Designing a nanobody against a Sphingobacteriaceae DUF1735 protein

A tyrosine on a β-strand is the lone aromatic residue at this site on a DUF1735 domain-containing protein from Sphingobacteriaceae. It shares the surface with two lysines, an acidic pair, a few aliphatic side chains and a mostly polar loop.

Target: MKNLTLILLCIASLGLASCQKDTIINQTTPNRTIVLDVASSAWTLTSDNLTYYTILNVPEIDQFSLDNEAVLVYISYDNGATYLQMPFVYNVDAYSTVISKGKVEIDIQSSDNQATQPIKPTGNVRVKVVLIAAENVT

Starting nanobody: QVQLQESGGGLVQPGGSLRLSCAASGTDDPIVLFGWYRQAPGKERELVASITLAGRTVYAESVEGRFTISRDNVKNTLYLQMNSLKPEDTAMYYCRDDDKGSWGQGTQVTVSS

Structure prediction before any mutation:
């Protein structure tokens, strides 16, 4: 009776130990989506009249994101019904991005040969930023 | 806790040149939006020039073509090259981290004959 009880307790404890899985905490982060609205008034024209820019706060972009993640940027002119992926050309104006810690800069520049002033959005645009986790294998 | 320190101000004759510097310390992060401002006696503080991390620049109309803003992102230092100085450029010149709203203590520029 006592030996059977001890054997059952040992089997139960071994069963619990053998069911334990090694948990490896990967250094990857989940993919994240940040959506921002940008008013027409938020665009700044450079003094040479060749660039409209806006600088967006995206605090989710930290040094780890800069070093290890892809940052994808999309813009919607129609309140999120359709999105254009950066970089793109819209009616001769080229849209591009500069990514830094906590920031996304969007630049609009004419792509024609006339060095013309670009056209900024006249209404609200929706910006979607997607952070894509990746394993750094270098 | 960004700390901004201006230098390079002084007394100069009309038509002369000065180069202002602003050293940022207390952070390892680049300043995303850097600006030079000035305040003349009896006037409000005004933007002179600003520069983004990517080098996009805005100038006040009164200084365009005479002043050049630049930055060294490695040293986290802002510059203002001021050429063809006029008496109306006389002011206290301040650098600013426009994103965080931090100000330097200022450097005096005096243009007089």
């Amino acid at each position: 009776m006592k030996n059977l009880t001890l054997i059952l307790l040992c089997i139960a404890s071994l069963g619990l130990a053998s069911c334990q899985k090694d948990t490896i905490i990967n250094q990857t982060t989940p993919n994240r989506t940040i959506v921002l609205d940008v008013a027409s008034s938020a665009w700044t024209l450079t003094s040479d009249n060749l660039t409209y820019y806006t600088i967006l706060n995206v605090p989710e972009i930290d040094q780890f994101s800069l070093d290890n993640e892809a940052v994808l940027v999309y813009i919607s002119y129609d309140n999120g019904a359709t999105y254009l992926q950066m970089p793109f050309v819209y009616n001769v104006d080229a849209y591009s991005t500069v990514i830094s810690k906590g920031k996304v800069e969007i630049d609009i520049q004419s792509s024609d040969n006339q060095a013309t002033q670009p056209i900024k959005p006249t209404g609200n645009v929706r910006v979607k930023v997607v952070l894509i986790a990746a394993e750094n294998v270098t | 806790q960004v700390q901004l320190q201006e230098s390079g101000g002084g007394l100069v004759q009309p038509g002369g040149s000065l180069r202002l510097s602003c050293a940022a310390s207390g952070t390892d992060d680049p300043i995303v939006l850097f600006g030079w401002y000035r305040q003349a006696p009896g006037k409000e503080r005004e933007l002179v020039a600003s520069i983004t991390l990517a080098g996009r620049t805005v100038y006040a109309e009164s200084v365009e073509g005479r002043f050049t803003i630049s930055r060294d992102n490695v040293k986290n230092t802002l510059y203002l090259q001021m050429n063809s100085l006029k008496p109306e450029d006389t002011a206290m010149y301040y650098c600013r981290d426009d994103d965080k709203g931090s100000w330097g203590q200022g450097t005096q520029v005096t243009v007089s004959s």

That tyrosine is target Tyr53, with each chain numbered sequentially and no antibody scheme applied. The nanobody's CDR2 lies against it, while CDR1 and CDR3 reach toward the lysines. All structures and binding outcomes here are computed predictions, not measurements. Each mutant is compared with its parent, the best design up to that point.

1. Thr52→Tyr, in CDR2, is predicted to weaken binding. The threonine rests against target Tyr53 and Ile55, whereas the tyrosine hydrogen-bonds to target Thr46, Asp48 and Thr51, with the nanobody docked differently. The ring probably cannot fit where the threonine sits, and its new bonds do not seem to repay the move.

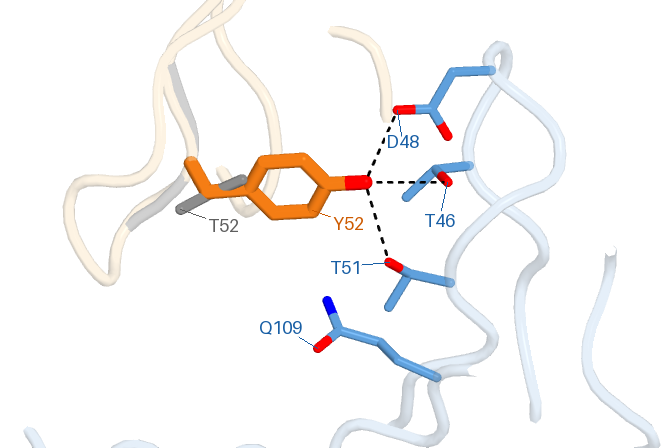
Thr52→Tyr with the parent overlaid on the new pose, showing the old side chain in gray, the new one in orange and target Thr46, Asp48, Thr51 and Gln109 in blue. These views use one predicted model apiece and draw its polar contacts as dashes; the description keeps to bonds found in a majority of the models.

2. Asp99→Tyr, in CDR3, comes out far behind in the prediction. The aspartate forms a salt bridge with target Lys103, which a bulky neutral ring cannot reproduce, and the mutant has no reliable placement on the target.

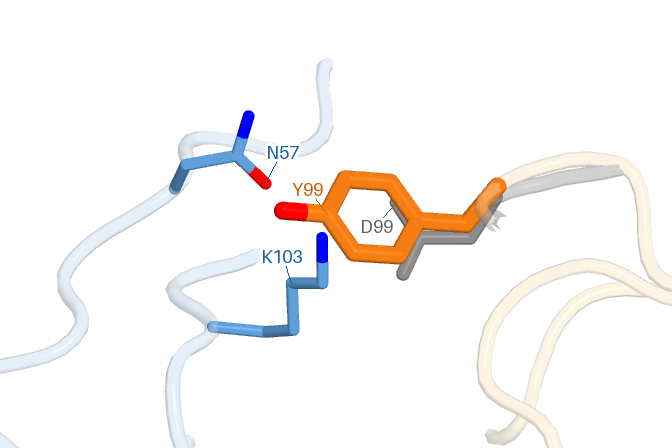
Asp99→Tyr overlaid on the parent's pose, near target Asn57 and Lys103.

3. Asp99→Thr also underperforms badly in silico. The charged partner for target Lys103 is again gone, and the docking is uncertain. Since threonine is small, lost charge explains both results better than bulk does.

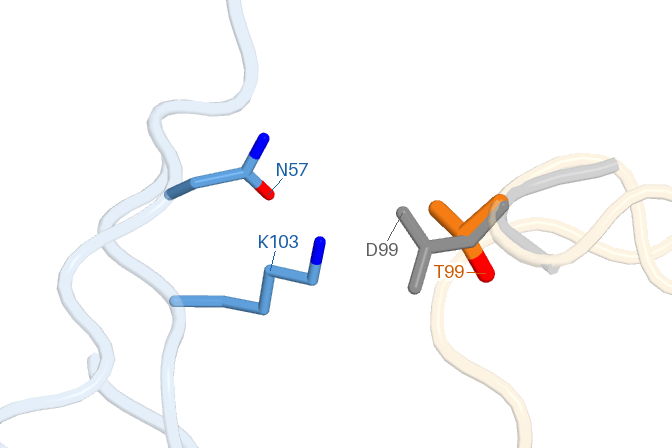
Asp99→Thr placed in the parent's pose, beside target Asn57 and Lys103.

4. Tyr59→Ser, in CDR2, leaves predicted binding about the same, so the parent stays. The ring's packing against target Ser47 disappears, but the backbone hydrogen bond to that residue survives. The main chain may be doing much of the work here.

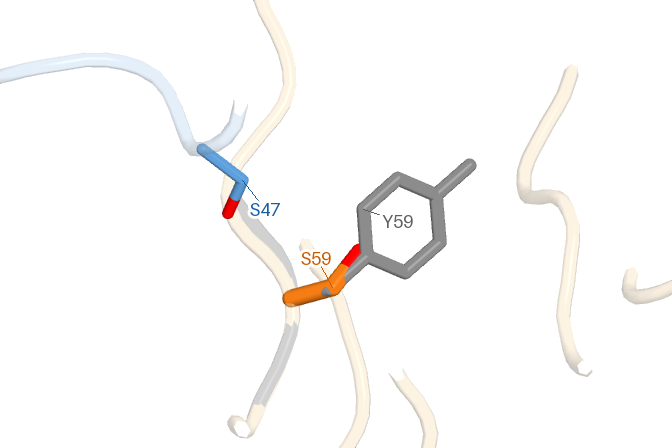
Tyr59→Ser next to target Ser47.

5. Asp98→Glu, in CDR3, comes out level in the prediction and is not kept. Neither side chain makes lasting contact with the target, so an extra methylene with the same charge has little to affect.

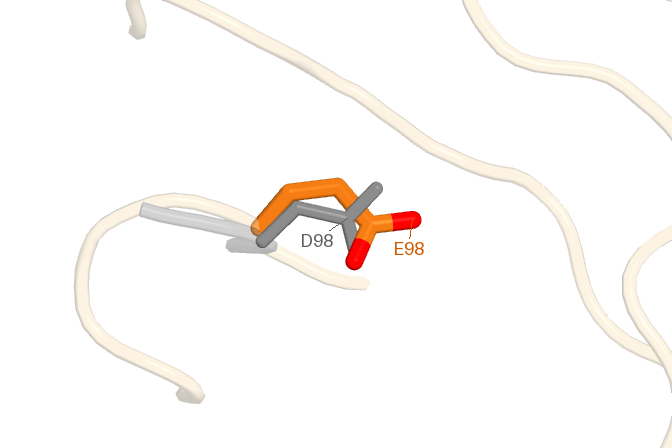
Asp98→Glu, with no target residue near enough to show.

6. Asp99→Glu is predicted to impair binding, though less severely than tyrosine or threonine. Glutamate retains the salt bridge to target Lys103 and also lies against that lysine. Keeping the charge appears to limit the damage, while the longer, more flexible side chain may suit the spacing less well.

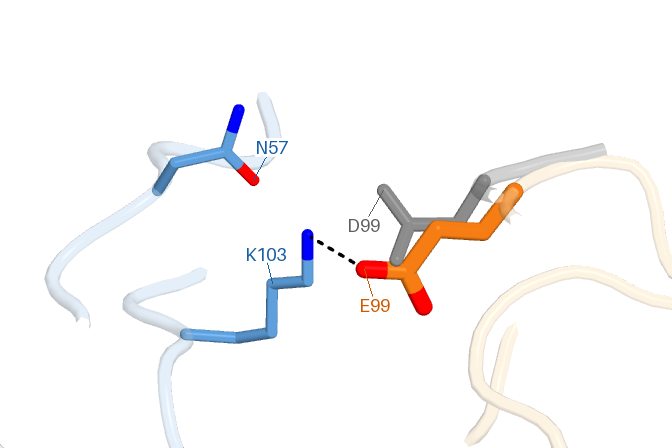
Asp99→Glu with target Asn57 and Lys103.

7. Asp29→Phe, in CDR1, is predicted to destabilize the complex severely. The aspartate lies against target Lys101 and pairs with its charge. With phenylalanine, no convincing binding mode emerges, which suggests that a large hydrophobic ring is a poor replacement for this second salt bridge.

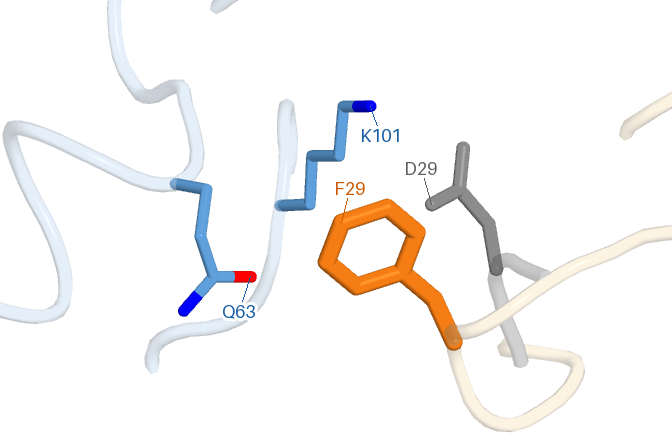
Asp29→Phe near target Gln63 and Lys101.

8. Val58→Tyr, in CDR2, falls far behind the parent in the prediction. The valine only grazes the target's Thr44 to Ser47 loop and Tyr53, yet the mutant cannot be docked with confidence. The ring may crowd that loop, although such light contacts do not establish a cause.

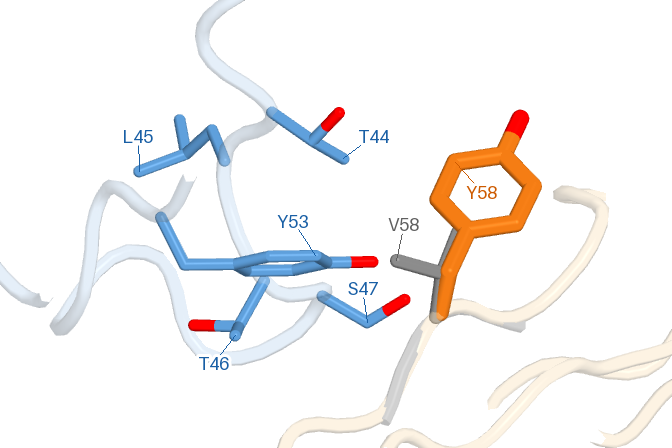
Val58→Tyr beside target Thr44 to Ser47 and Tyr53.

9. Thr57→Ser, in CDR2, makes no appreciable difference in silico, and threonine stays. Both residues hydrogen-bond to target Ser47 from main chain to main chain, an interaction that does not need threonine's methyl group.

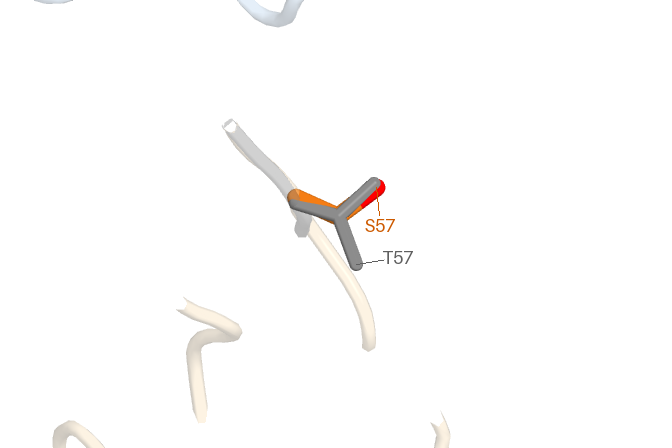
Thr57→Ser, with no target residue close enough to be drawn.

10. Asp29→Ser + Leu53→Phe, spanning CDR1 and CDR2, is predicted to weaken binding. Serine gives up the salt bridge and merely brushes target Lys101, while phenylalanine loses the leucine's faint contact with target Ser100. The missing charge is a plausible cause, but the two mutations are not separated.

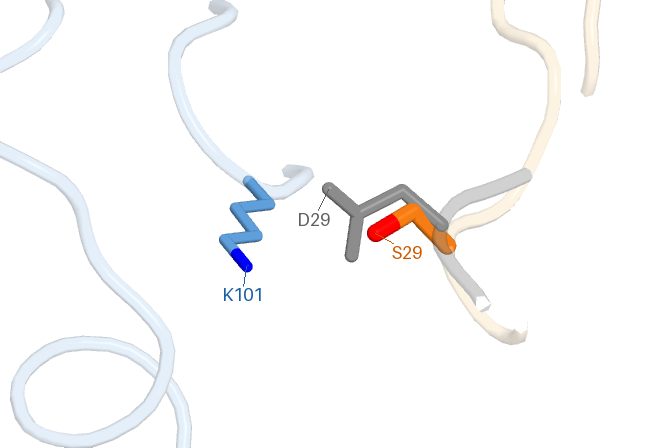
The Asp29→Ser mutation beside target Lys101.

11. Leu53→Tyr underperforms by a wide margin in silico. The binder's leucine hardly reaches target Ser100, yet with tyrosine the nanobody finds no dependable orientation. The contacts do not explain so large a loss, and an effect on the shape of CDR2 is only a possibility.

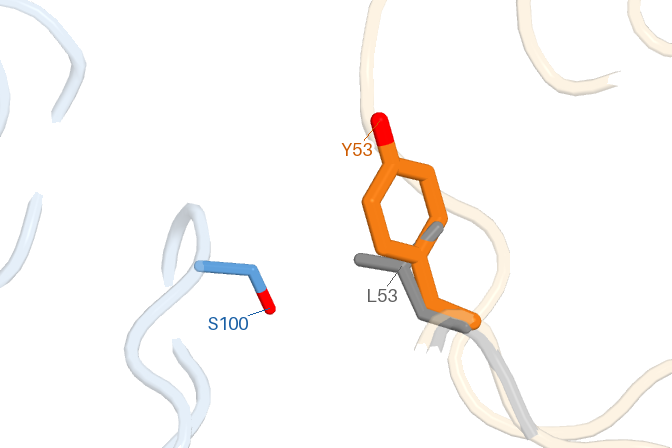
Leu53→Tyr superimposed on the parent's pose, near target Ser100.

12. Val58→Ser is predicted to impair binding sharply. The valine's glancing contacts with the target loop and Tyr53 give way to an uncertain docking. Crowding cannot account for both serine and tyrosine, so a likelier reading is that valine's compact, hydrophobic, β-branched shape helps hold this part of CDR2 in position.

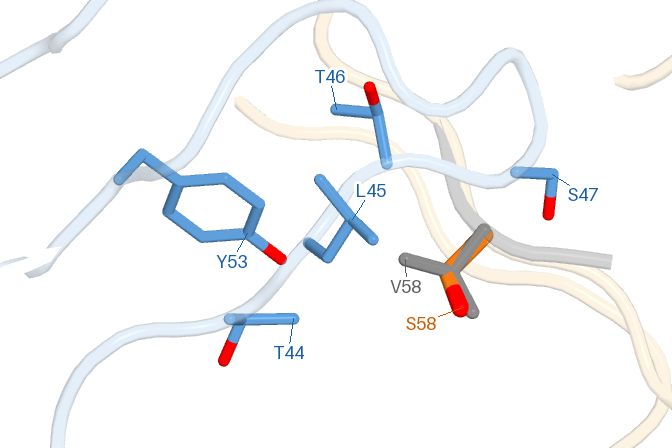
Val58→Ser with target Thr44 to Ser47 and Tyr53.

13. Arg56→Tyr + Thr57→Ser, both in CDR2, roughly ties with the parent in the prediction and is not adopted. The arginine lies across target Thr46, Thr51, Tyr53 and Asp107, forming salt bridges to Glu105 and Asp107. Tyrosine loses those bridges and the Tyr53 contact but gains packing and a hydrogen bond with target Gln109. Binder Ser57 keeps the backbone bond, while binder Thr52 loses touch with target Ile55. Since Thr57→Ser alone is neutral, the arginine's charge looks replaceable.

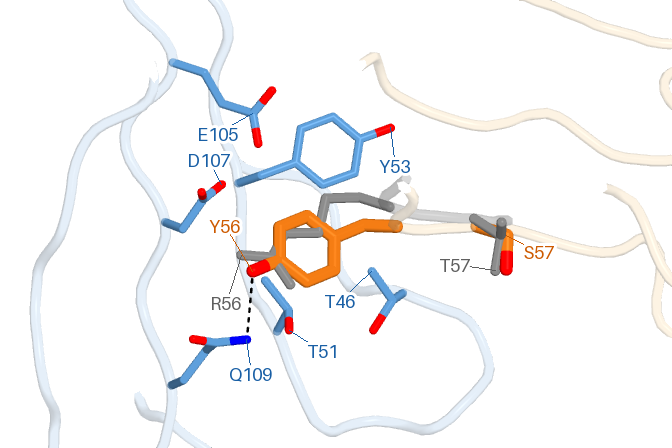
Arg56→Tyr + Thr57→Ser among target Thr46, Thr51, Tyr53, Glu105, Asp107 and Gln109.

14. Arg56→Asn is predicted to strengthen binding, and this mutant becomes the parent. Asparagine still sits against target Thr46 and Tyr53, lets go of Thr51, and replaces the salt bridges to Glu105 and Asp107 with hydrogen bonds. A short amide may satisfy the acidic pair with less crowding and less loss of flexibility than a long arginine.

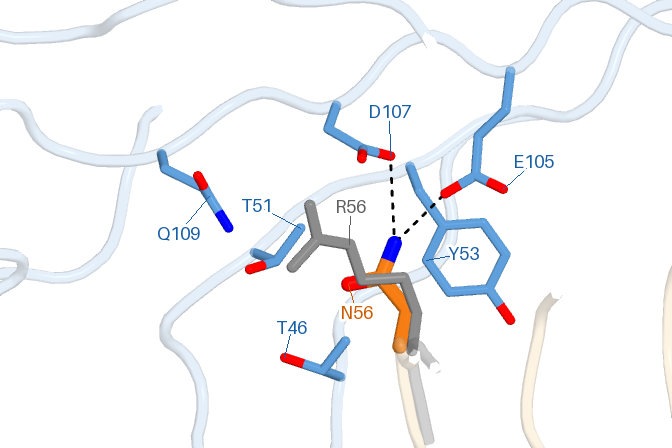
Arg56→Asn among target Thr46, Thr51, Tyr53, Glu105, Asp107 and Gln109.

15. Tyr59→Trp outperforms the new parent in silico and is carried forward. The backbone hydrogen bond and packing with target Ser47 remain, and the larger indole also reaches target Asp48. That reach could explain why tryptophan helps when tyrosine and serine are about equivalent.

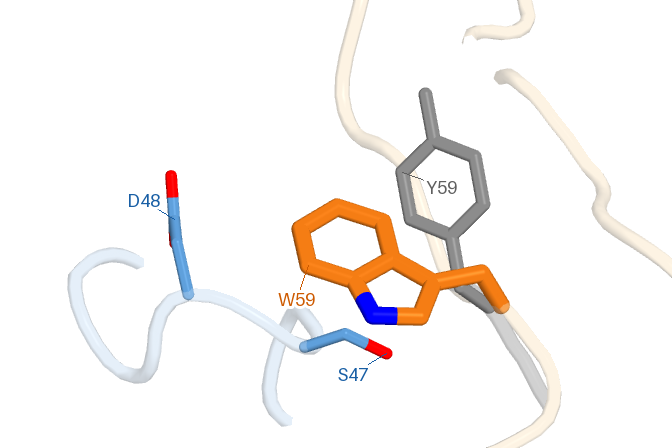
Tyr59→Trp next to target Ser47 and Asp48.

16. Val58→Pro is predicted to destabilize the complex greatly. The valine still only skims the target loop and Tyr53, but the mutant has no trustworthy bound arrangement. Proline restricts the backbone between two residues that hydrogen-bond to target Ser47. Together with tyrosine and serine, it points to a structural role for valine.

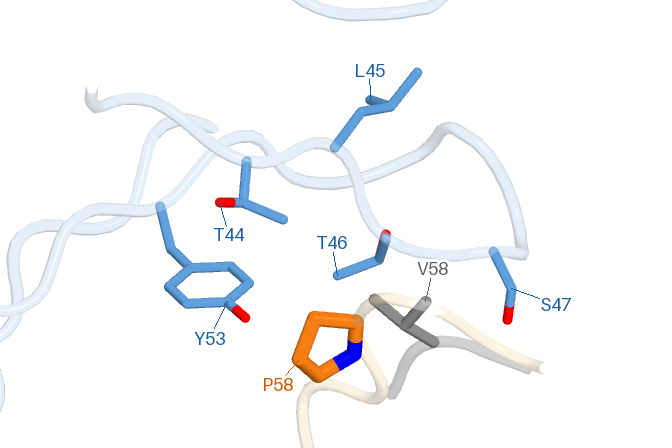
Val58→Pro alongside target Thr44 to Ser47 and Tyr53.

17. Ala54→Ile + Thr57→Lys, both in CDR2, comes out ahead in the prediction, and both mutations join the parent. Isoleucine touches target Val98, as alanine does, and lysine preserves the main-chain bond to target Ser47. Isoleucine may bury more hydrophobic surface, and lysine may complement the site's acidic residues, although it shows no salt bridge. Neither can be credited alone.

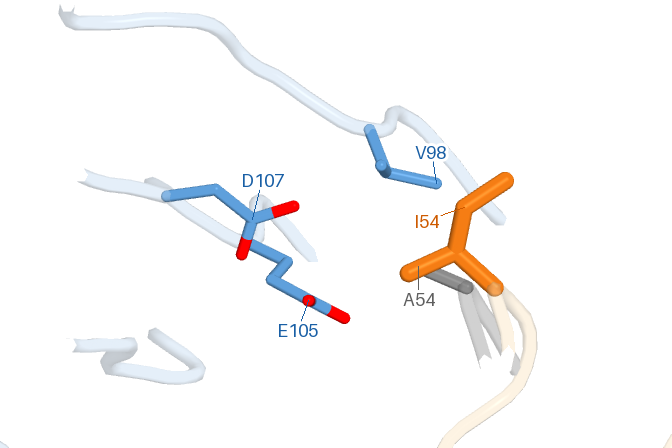
The Ala54→Ile mutation with target Val98, Glu105 and Asp107.

18. Val32→Ile + Asp99→Gln, in CDR1 and CDR3, is predicted to weaken binding drastically. Isoleucine keeps the valine's packing against target Ile55 and Lys103, while glutamine reduces the Lys103 salt bridge to a hydrogen bond. The other mutants at position 99 make lost charge the main suspect, though the larger isoleucine may contribute.

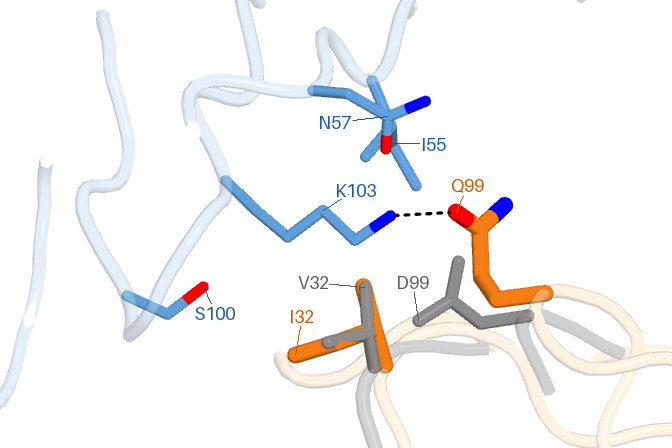
Val32→Ile + Asp99→Gln near target Ile55, Asn57, Ser100 and Lys103.

The best design carries Ala54→Ile + Arg56→Asn + Thr57→Lys + Tyr59→Trp. It comes out far ahead of the starting nanobody in the prediction, with a confidently modelled interface.

Final nanobody: QVQLQESGGGLVQPGGSLRLSCAASGTDDPIVLFGWYRQAPGKERELVASITLIGNKVWAESVEGRFTISRDNVKNTLYLQMNSLKPEDTAMYYCRDDDKGSWGQGTQVTVSS

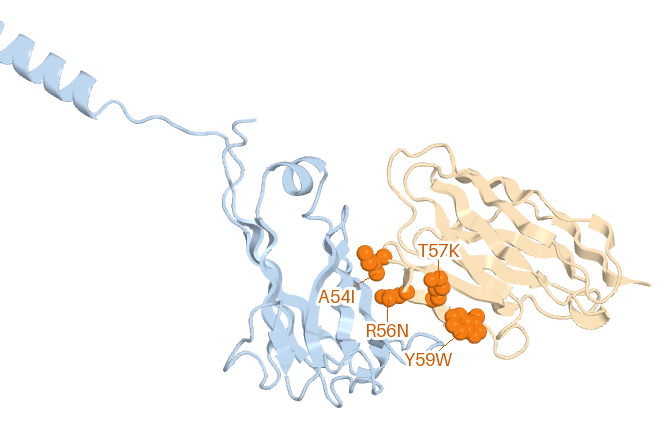
The whole final complex, with the target in pale blue, the binder in pale orange and side chains that differ from the start as orange spheres.

Against this target, the predictions favor short acids facing the lysines: binder Asp29 for target Lys101 and binder Asp99 for target Lys103, with binder Val32 packed against target Ile55 and Lys103. In CDR2 they favor a compact Thr52 against target Tyr53, a neutral amide at 56 for target Glu105 and Asp107, and a broad aromatic at 59 over target Ser47 and Asp48. A hydrophobic Ile54 against target Val98 is favored in combination with Lys57, a position that engages the target through its backbone and accepts several side chains.

The predictions argue against removing either anchoring charge, lengthening the acid at 99, or putting tyrosine at binder position 52 or 53. They also favor leaving binder Val58 alone, since every replacement tried is very costly despite how lightly it touches the target.